Researcher: The target is the nitrogen fixation protein NifU from Desulfoluna, possibly just one domain of it.

Target sequence: MDHHEQNFLEQHSDEYIEMAYSYERLERVENPDGYGKRVGDCGDTVEMFLTIEEETIKHVSIQIDGCMNTIACANTVASMTEGRSLDEAWEVTPEKVAGYLKTLEEDHFHCAELSVGAFFLALNDHRQKTRNGWKKTYTH

Starting minibinder: PSPDEVMDLFEEYLEMDEEEKEEAYPEYVEAIRELILSERGWNQLLFVLEQKYGREEAERMAEELRRGQ

A model of the two together, with the target as the first chain:
């Protein structure tokens, strides 16, 4: 372990490190109950894939093309919202994400904004699918 | 109201012109102002505004509605 790697681990909170190195949510889901994709000004991309049952978020899968800050933010959004109702899920904010991570630098706050934005797009996609699903049924 | 119902309400509100808002449906405008007092309602209004008008305008427009005349 070199000095740069050791300094990185010492400069970040346990919460940040845990979220930045968490890979189990990194998967593409073909038929999610809600899908959101957002591209940041820097070119980072966050995709969110929601599994929803009985108006409760059961699982959030993610795909990220970006830095460790973006991975940490997206995982934090997922962690905060899994097990929550759709009502509670709309209460997530970039400020809450940054607060949880504690050591997200201010010049990377846009990574939290990007992640929450992708998540809200996924919630809205679920809303649209639910509305269109009943309409589709009636038109057959 | 459910989160989806709140989203529908905000989208309908934004489709109204000023005459509809003030003359036909004043109770509707007051209901909108009540909903955005909550964190969820505020976030949902900002989302709908951002989708329609972009990020720079969304916060300004939401604040104008919250202040209300």
């Amino acid at each position: 372990m070199d000095h740069h790697e050791q300094n990185f681990l010492e400069q970040h909170s346990d919460e940040y490190i845990e979220m930045a190195y968490s890979y189990e949510r990194l998967e593409r889901v073909e038929n999610p109950d809600g899908y959101g994709k957002r591209v940041g000004d820097c070119g980072d991309t966050v995709e969110m894939f929601l599994t929803i049952e009985e108006e409760t978020i059961k699982h959030v899968s993610i795909q990220i093309d970006g830095c460790m800050n973006t991975i940490a933010c997206a995982n934090t959004v997922a962690s905060m919202t899994e097990g929550r109702s759709l009502d509670e899920a709309w209460e997530v904010t970039p400020e809450k994400v940054a607060g949880y991570l504690k050591t997200l630098e201010e010049d990377h706050f846009h990574c939290a904004e990007l992640s929450v934005g992708a998540f809200f797009l996924a919630l809205n996609d679920h809303r649209q699918k639910t509305r269109n699903g009943w309409k589709k049924t009636y038109t057959h | 109201p459910s989160p989806d119902e709140v989203m529908d309400l905000f989208e309908e509100y934004l489709e109204m012109d000023e005459e509809e808002k003030e003359e036909a449906y004043p109770e509707y405008v007051e209901a909108i102002r009540e909903l955005i007092l909550s964190e969820r309602g505020w976030n949902q209004l900002l989302f709908v505004l951002e989708q329609k008008y972009g990020r720079e305008e969304a916060e300004r427009m939401a604040e104008e509605l919250r202040r209300g005349q």

Modeller: Every structure and binding outcome here is a computational estimate, and none has been measured.

Researcher: I'm worried that changing the binder's aspartate 4 to tryptophan might wreck binding. Should I be?

Modeller: Yes, binding is predicted to worsen sharply. Asp4, in the first helix, rests against target Arg127. Tryptophan also reaches target Trp90, but the binder shifts, perhaps to accommodate the bulky ring. The starting design remains our reference.

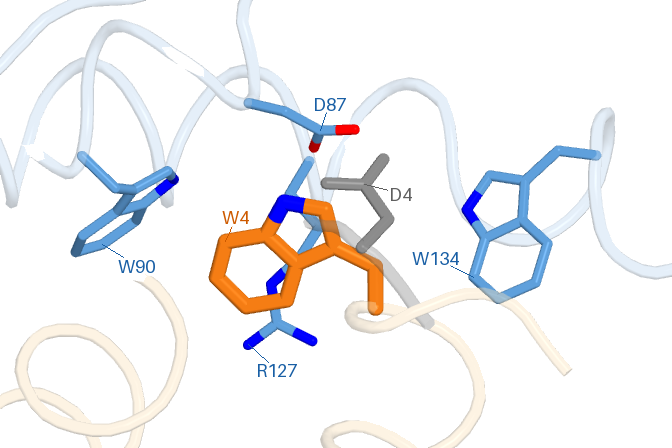
Aspartate 4 to tryptophan near target Trp90 and Arg127, with the old side chain gray, the new one orange and target residues blue. The close-ups each come from a single predicted structure, whose polar contacts are dashed; the discussion ignores those that don't recur across predictions.

Researcher: Would methionine 7 to tryptophan strengthen the binder's grip?

Modeller: No, the predicted grip weakens. Met7, a turn further along, lies against target Trp90 and Arg127, whereas tryptophan only grazes Arg127. A flexible chain probably fits here better than a broad, rigid ring.

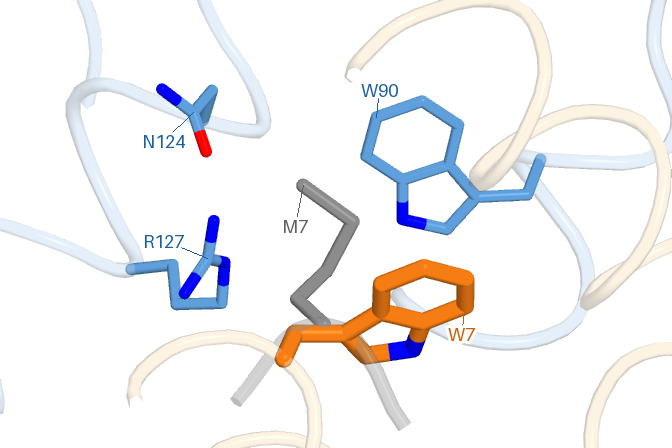
Methionine 7 to tryptophan, with target Trp90, Asn124 and Arg127.

Researcher: Would you anticipate poorer binding from combining methionine 7 to leucine, asparagine 43 to serine and glutamine 44 to methionine?

Modeller: Yes, weaker binding is anticipated. Leu7 and Met44 keep their predecessors' contacts, but Ser43, in the third helix, lacks asparagine's hydrogen bond to the backbone of target Trp90. The binder also moves, losing salt bridges to target Lys96 and, from Glu11, to Arg131. No single change can be blamed.

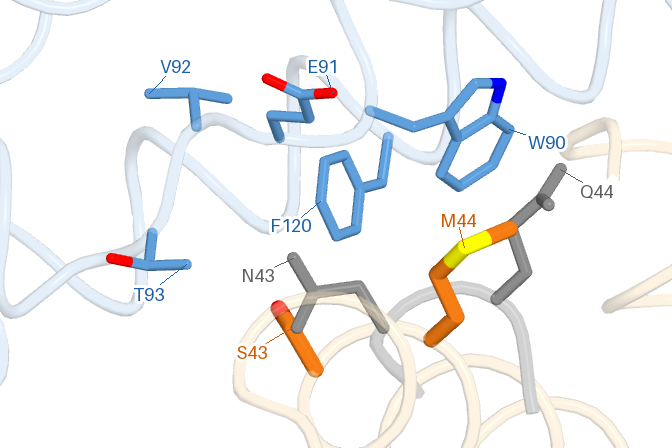
Asparagine 43 to serine and glutamine 44 to methionine, with target Trp90 and Phe120.

Researcher: Should phenylalanine 47 to tryptophan go into affinity maturation?

Modeller: It's optional, as predicted binding is about the same. Either ring sits on the third helix against target Trp90, Phe120, Leu121 and Asn124, a largely hydrophobic patch that suits aromatics. The reference keeps phenylalanine.

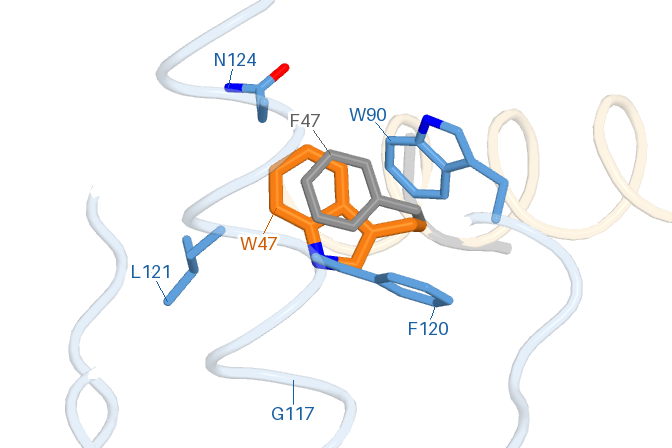
Phenylalanine 47 to tryptophan, with target Trp90, Phe120, Leu121 and Asn124.

Researcher: Can I order aspartate 4 to tyrosine without worrying about losing binding?

Modeller: Yes, binding is predicted to improve. The binder repositions, and Tyr4 keeps the contact with target Arg127 while adding Leu86, Trp90 and a hydrogen bond to His126. A ring slimmer than tryptophan's, tipped with a hydroxyl, seems to suit this partly polar site. This variant becomes the reference.

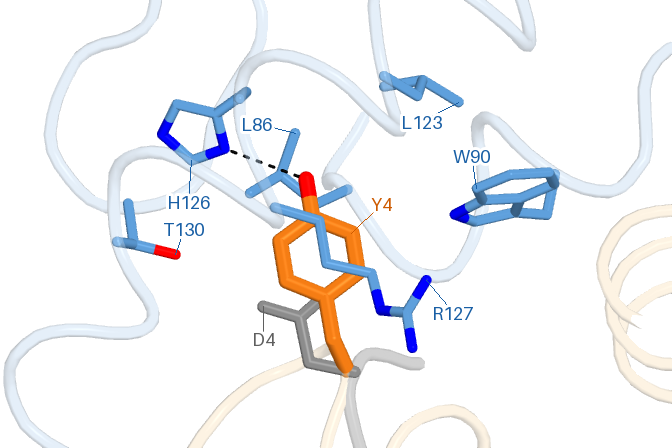
Aspartate 4 to tyrosine, with target Leu86, Trp90, His126 and Arg127.

Researcher: Should I fear for binding with glutamine 44 to glutamate?

Modeller: Yes, it is predicted to worsen. Glu44 stays against target Trp90 and gains a salt bridge to Arg127. However, the binder's Tyr4 switches its hydrogen bond from target His126 to Trp90, and its Pro3 leaves target Glu55 and Leu86. Those rearrangements may offset the new charge pair here.

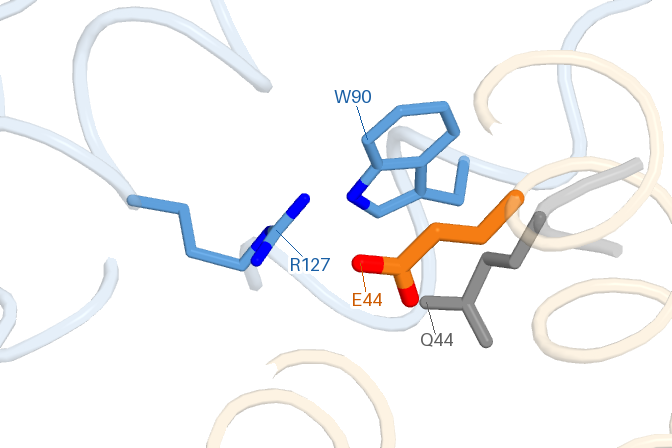
Glutamine 44 to glutamate, with target Trp90 and Arg127.

Researcher: Would glutamate 11 to aspartate tighten the grip?

Modeller: No, the predicted grip is far weaker. Glu11, in the first helix, forms salt bridges with target Arg127 and Arg131, while the variant has no reliable modelled placement. Aspartate keeps the charge but is one carbon shorter, so reach probably matters.

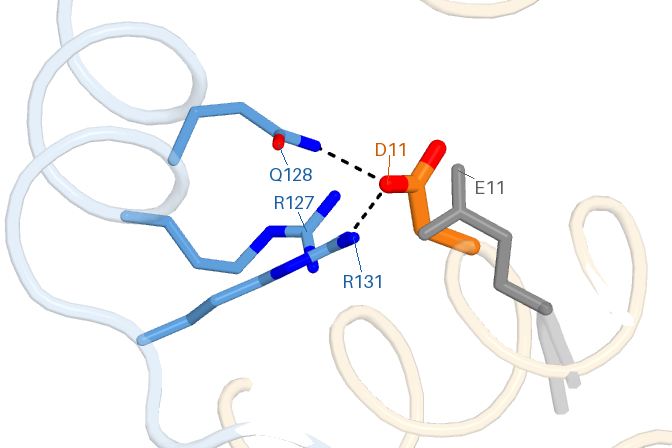
Glutamate 11 to aspartate, with target Arg127, Gln128 and Arg131.

Researcher: Would you expect glutamine 51 to glutamate to bind less well than the reference?

Modeller: Yes, much weaker binding is expected. Either side chain, late in the third helix, merely brushes target Leu121. The added charge finds no partner in this variant, but the contacts don't explain so large a drop.

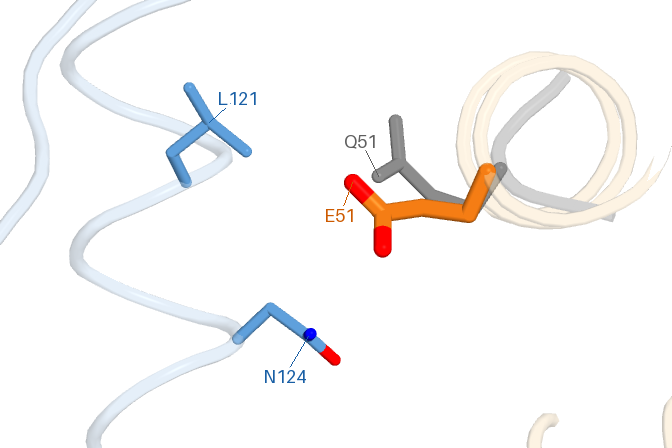
Glutamine 51 to glutamate, with target Leu121 and Asn124.

Researcher: Does tyrosine 4 to asparagine belong in the maturation round?

Modeller: No, it is predicted to undermine binding. Asn4 retains only target Arg127, giving up Leu86, Trp90 and the hydrogen bond to His126, and the binder shifts. A small polar group apparently cannot cover the surface the ring does.

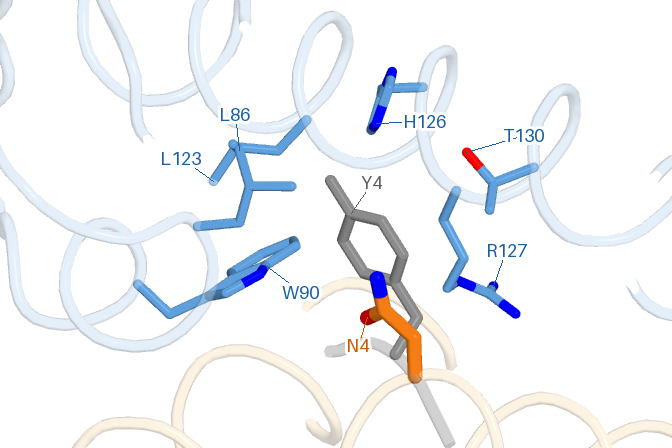
Tyrosine 4 to asparagine, with target Leu86, Trp90, His126 and Arg127.

Researcher: Is glutamate 12 to aspartate safe to order?

Modeller: No, predicted binding drops. Glu12, in the first helix, just grazes target Lys136, and aspartate has no lasting contact. So faint a contact hardly explains the loss.

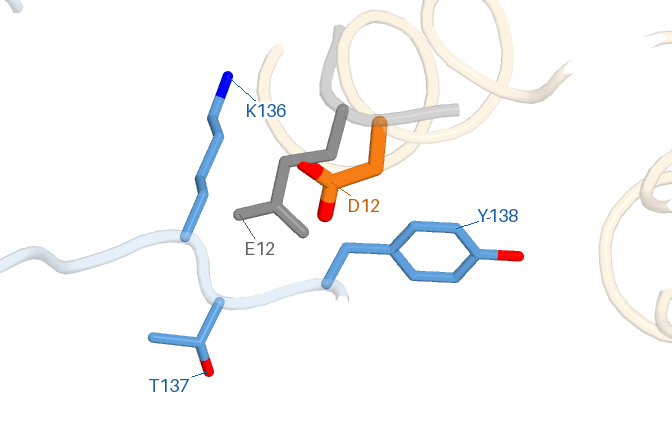
Glutamate 12 to aspartate, with target Lys136, Thr137 and Tyr138.

Researcher: Might tyrosine 4 to isoleucine wreck binding?

Modeller: Yes, a large loss is predicted. Ile4 holds none of tyrosine's contacts, and as the binder moves, its Pro3 leaves target Glu55 and Leu86. Hydrophobicity alone seems insufficient, since this short, branched chain offers neither a flat ring nor a hydroxyl.

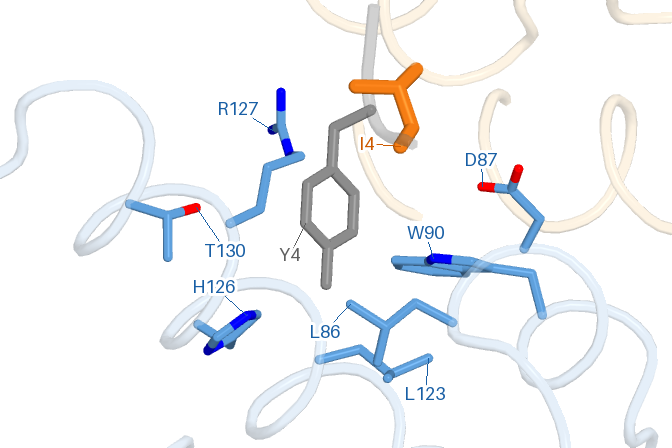
Tyrosine 4 to isoleucine, with target Leu86, Trp90, His126 and Arg127.

Researcher: Would serine 2 to histidine strengthen the hold?

Modeller: No, the modelled hold weakens. Ser2, in the loop before the first helix, has no persistent target contact. Histidine hydrogen-bonds to target Glu55 and touches Trp134, but binder Pro3 loses target Leu86 and binder Tyr4 no longer rests on target Trp90. The peripheral gains may cost more valuable packing.

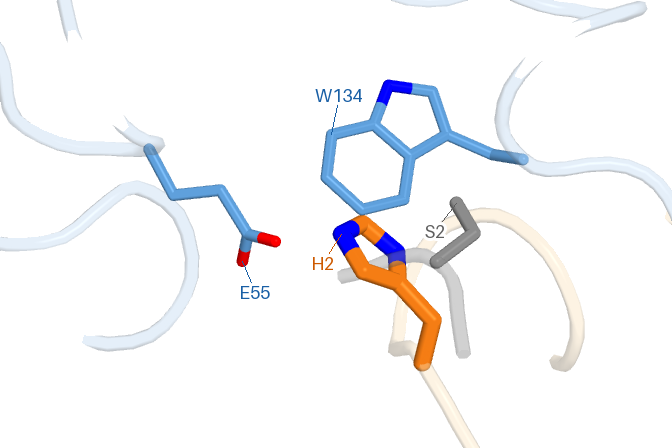
Serine 2 to histidine, with target Glu55 and Trp134.

Researcher: Do you anticipate weaker binding from tyrosine 28 to methionine?

Modeller: Yes, the prediction is far weaker. Neither residue, in the second helix, stays in touch with the target. Yet the binder shifts and its Tyr4 loses the hydrogen bond to target His126. Tyr28 may support the binder's own shape.

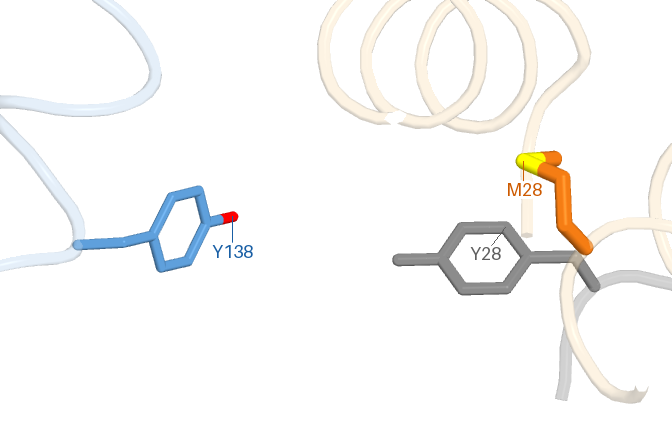
Tyrosine 28 to methionine, with target Tyr138.

Researcher: Should tyrosine 28 to threonine go forward for maturation?

Modeller: No, it lowers predicted binding. Threonine also makes no stable target contact, and binder Pro3 trades target Glu55 for Asp87. The effect again looks indirect, and the contacts don't explain it.

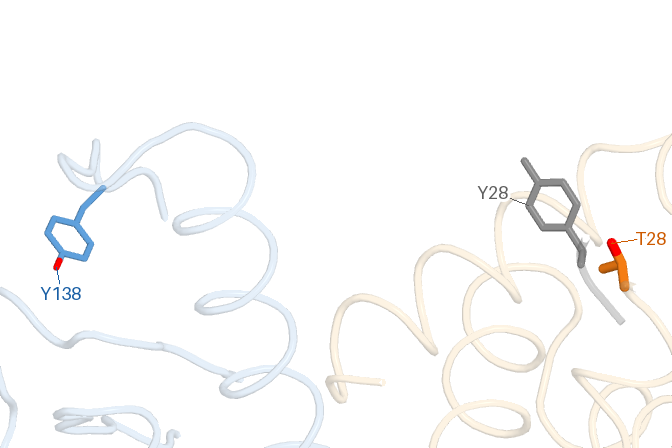
Tyrosine 28 to threonine, with target Tyr138.

Researcher: Can I order aspartate 8 to asparagine, glutamine 44 to glutamate and glutamine 51 to glutamate together without losing binding?

Modeller: Yes, binding is expected to improve. In the first helix, Asn8 replaces aspartate's salt bridges to target Arg127 and Arg131 with hydrogen bonds, the latter involving backbone. Glu44 pairs with target Arg127, and Glu51 now reaches target Arg38. Binder Glu11 adds a hydrogen bond to target Gln128, while Tyr4's moves to target Trp90.

Each glutamate is unfavorable alone, and Asn8 is never seen alone, so the credit belongs to the combination. Removing one negative charge near Arg127 may make room for another. All three changes enter the reference.

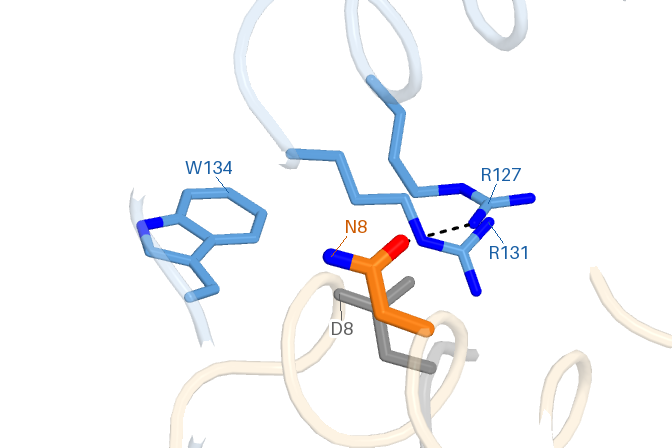
Aspartate 8 to asparagine, with target Arg127, Arg131 and Trp134.

Researcher: Should I worry about combining asparagine 8 to aspartate, asparagine 43 to serine and glutamate 44 to asparagine?

Modeller: Yes, predicted binding is far worse, with no dependable placement on the target. The changes replace Asn8's hydrogen-bonding amide, shorten the side chain that bonds to target Trp90's backbone, and remove the charge Glu44 offers target Arg127. Their effects can't be separated.

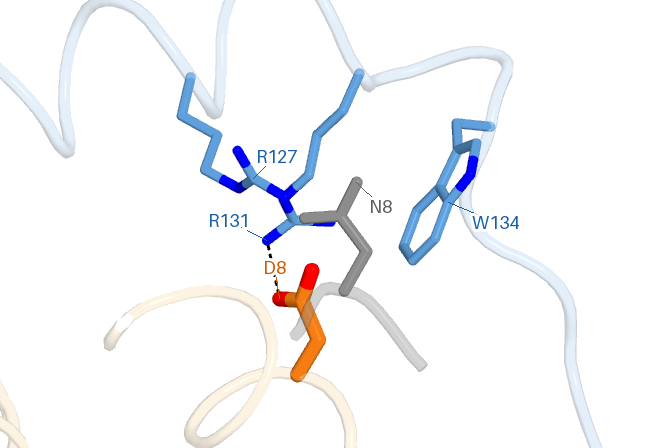
Asparagine 8 to aspartate, with target Arg127, Arg131 and Trp134.

Researcher: Would glutamate 44 to valine improve the grip?

Modeller: No, it is predicted to weaken greatly. Valine still touches target Trp90 but cannot pair with Arg127. Hydrogen bonds from binder Tyr4, Asn8 and Glu11 to target Trp90, Arg131 and Gln128, respectively, also disappear. In this reference, Glu44 seems to steady a wider polar network.

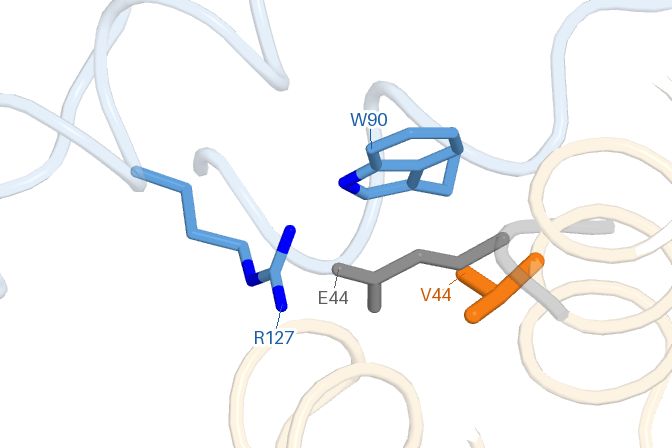
Glutamate 44 to valine, with target Trp90 and Arg127.

Researcher: Would you expect poorer binding with glutamate 5 to aspartate, arginine 40 to lysine and glutamate 51 to proline?

Modeller: Yes, far poorer binding is expected, and no trustworthy arrangement emerges. In the reference, Glu5 in the first helix touches target Trp134. In the third, Arg40 lies on target Trp90 and pairs with Asp87, while Glu51 pairs with target Arg38. Proline removes that charge and could distort the helix, though nothing isolates it as the cause.

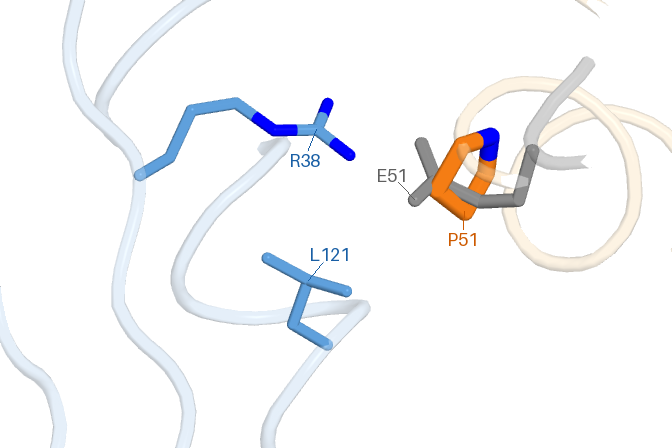
Glutamate 51 to proline, with the variant overlaid on the earlier design's pose beside target Arg38 and Leu121.

Researcher: With this reference, should glutamate 12 to aspartate go into maturation?

Modeller: It's optional, since predicted binding is essentially unaffected. Glu12 now skims target Arg131, and aspartate forms a salt bridge with it, to no clear benefit. The same change hurts in the earlier reference, so context seems to matter. Glu12 stays.

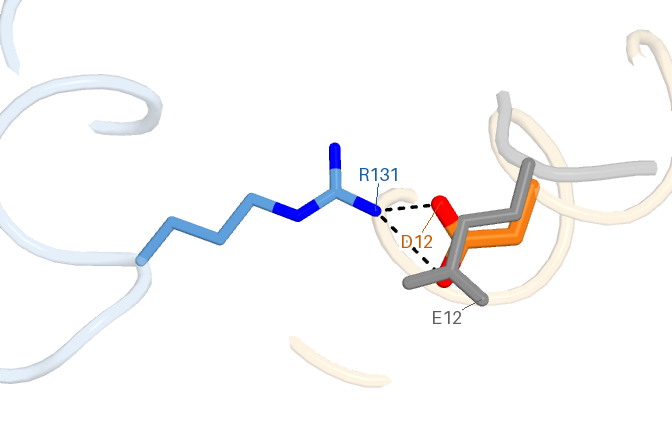
Glutamate 12 to aspartate, with target Arg131.

Researcher: Which design comes out best overall?

Modeller: The one carrying aspartate 4 to tyrosine, aspartate 8 to asparagine, glutamine 44 to glutamate and glutamine 51 to glutamate. It is predicted to bind far better than the start, with a confidently modelled interface.

Final sequence: PSPYEVMNLFEEYLEMDEEEKEEAYPEYVEAIRELILSERGWNELLFVLEEKYGREEAERMAEELRRGQ

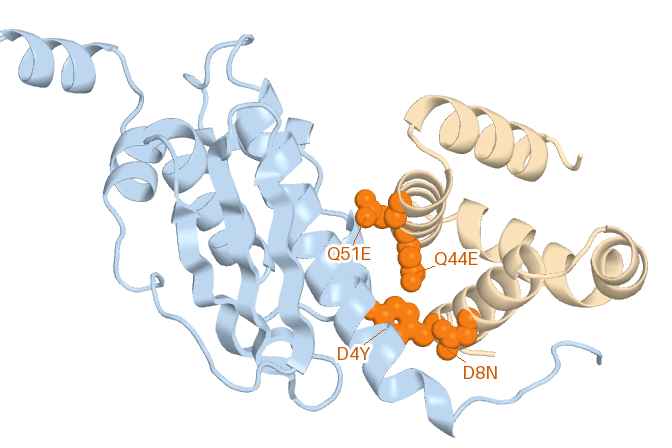
The whole final complex, with the target pale blue, the binder pale orange and side chains that differ from the start as orange spheres.

Researcher: So what does this target want from a binder?

Modeller: The predictions favor covering target Trp90 and its hydrophobic neighbors while satisfying the surrounding charges. On the binder's first helix, that means tyrosine at 4, methionine at 7, and the full reach of glutamate at 11 toward target Arg127 and Arg131. On the third, they favor keeping Arg40 against target Asp87, Asn43 bonded to target Trp90's backbone, and an aromatic at 47. Asn8, Glu44 and Glu51 are favored as a set. Binder Glu39 and Arg55 add salt bridges to target Lys96 and Glu113, though neither is varied.

The predictions argue against tryptophan at 4 or 7, asparagine or isoleucine at 4, shortening Glu11, valine at 44, and replacing Tyr28 just because it lies off the interface. They also caution against judging a change by one new contact, because what its neighbors lose can matter more.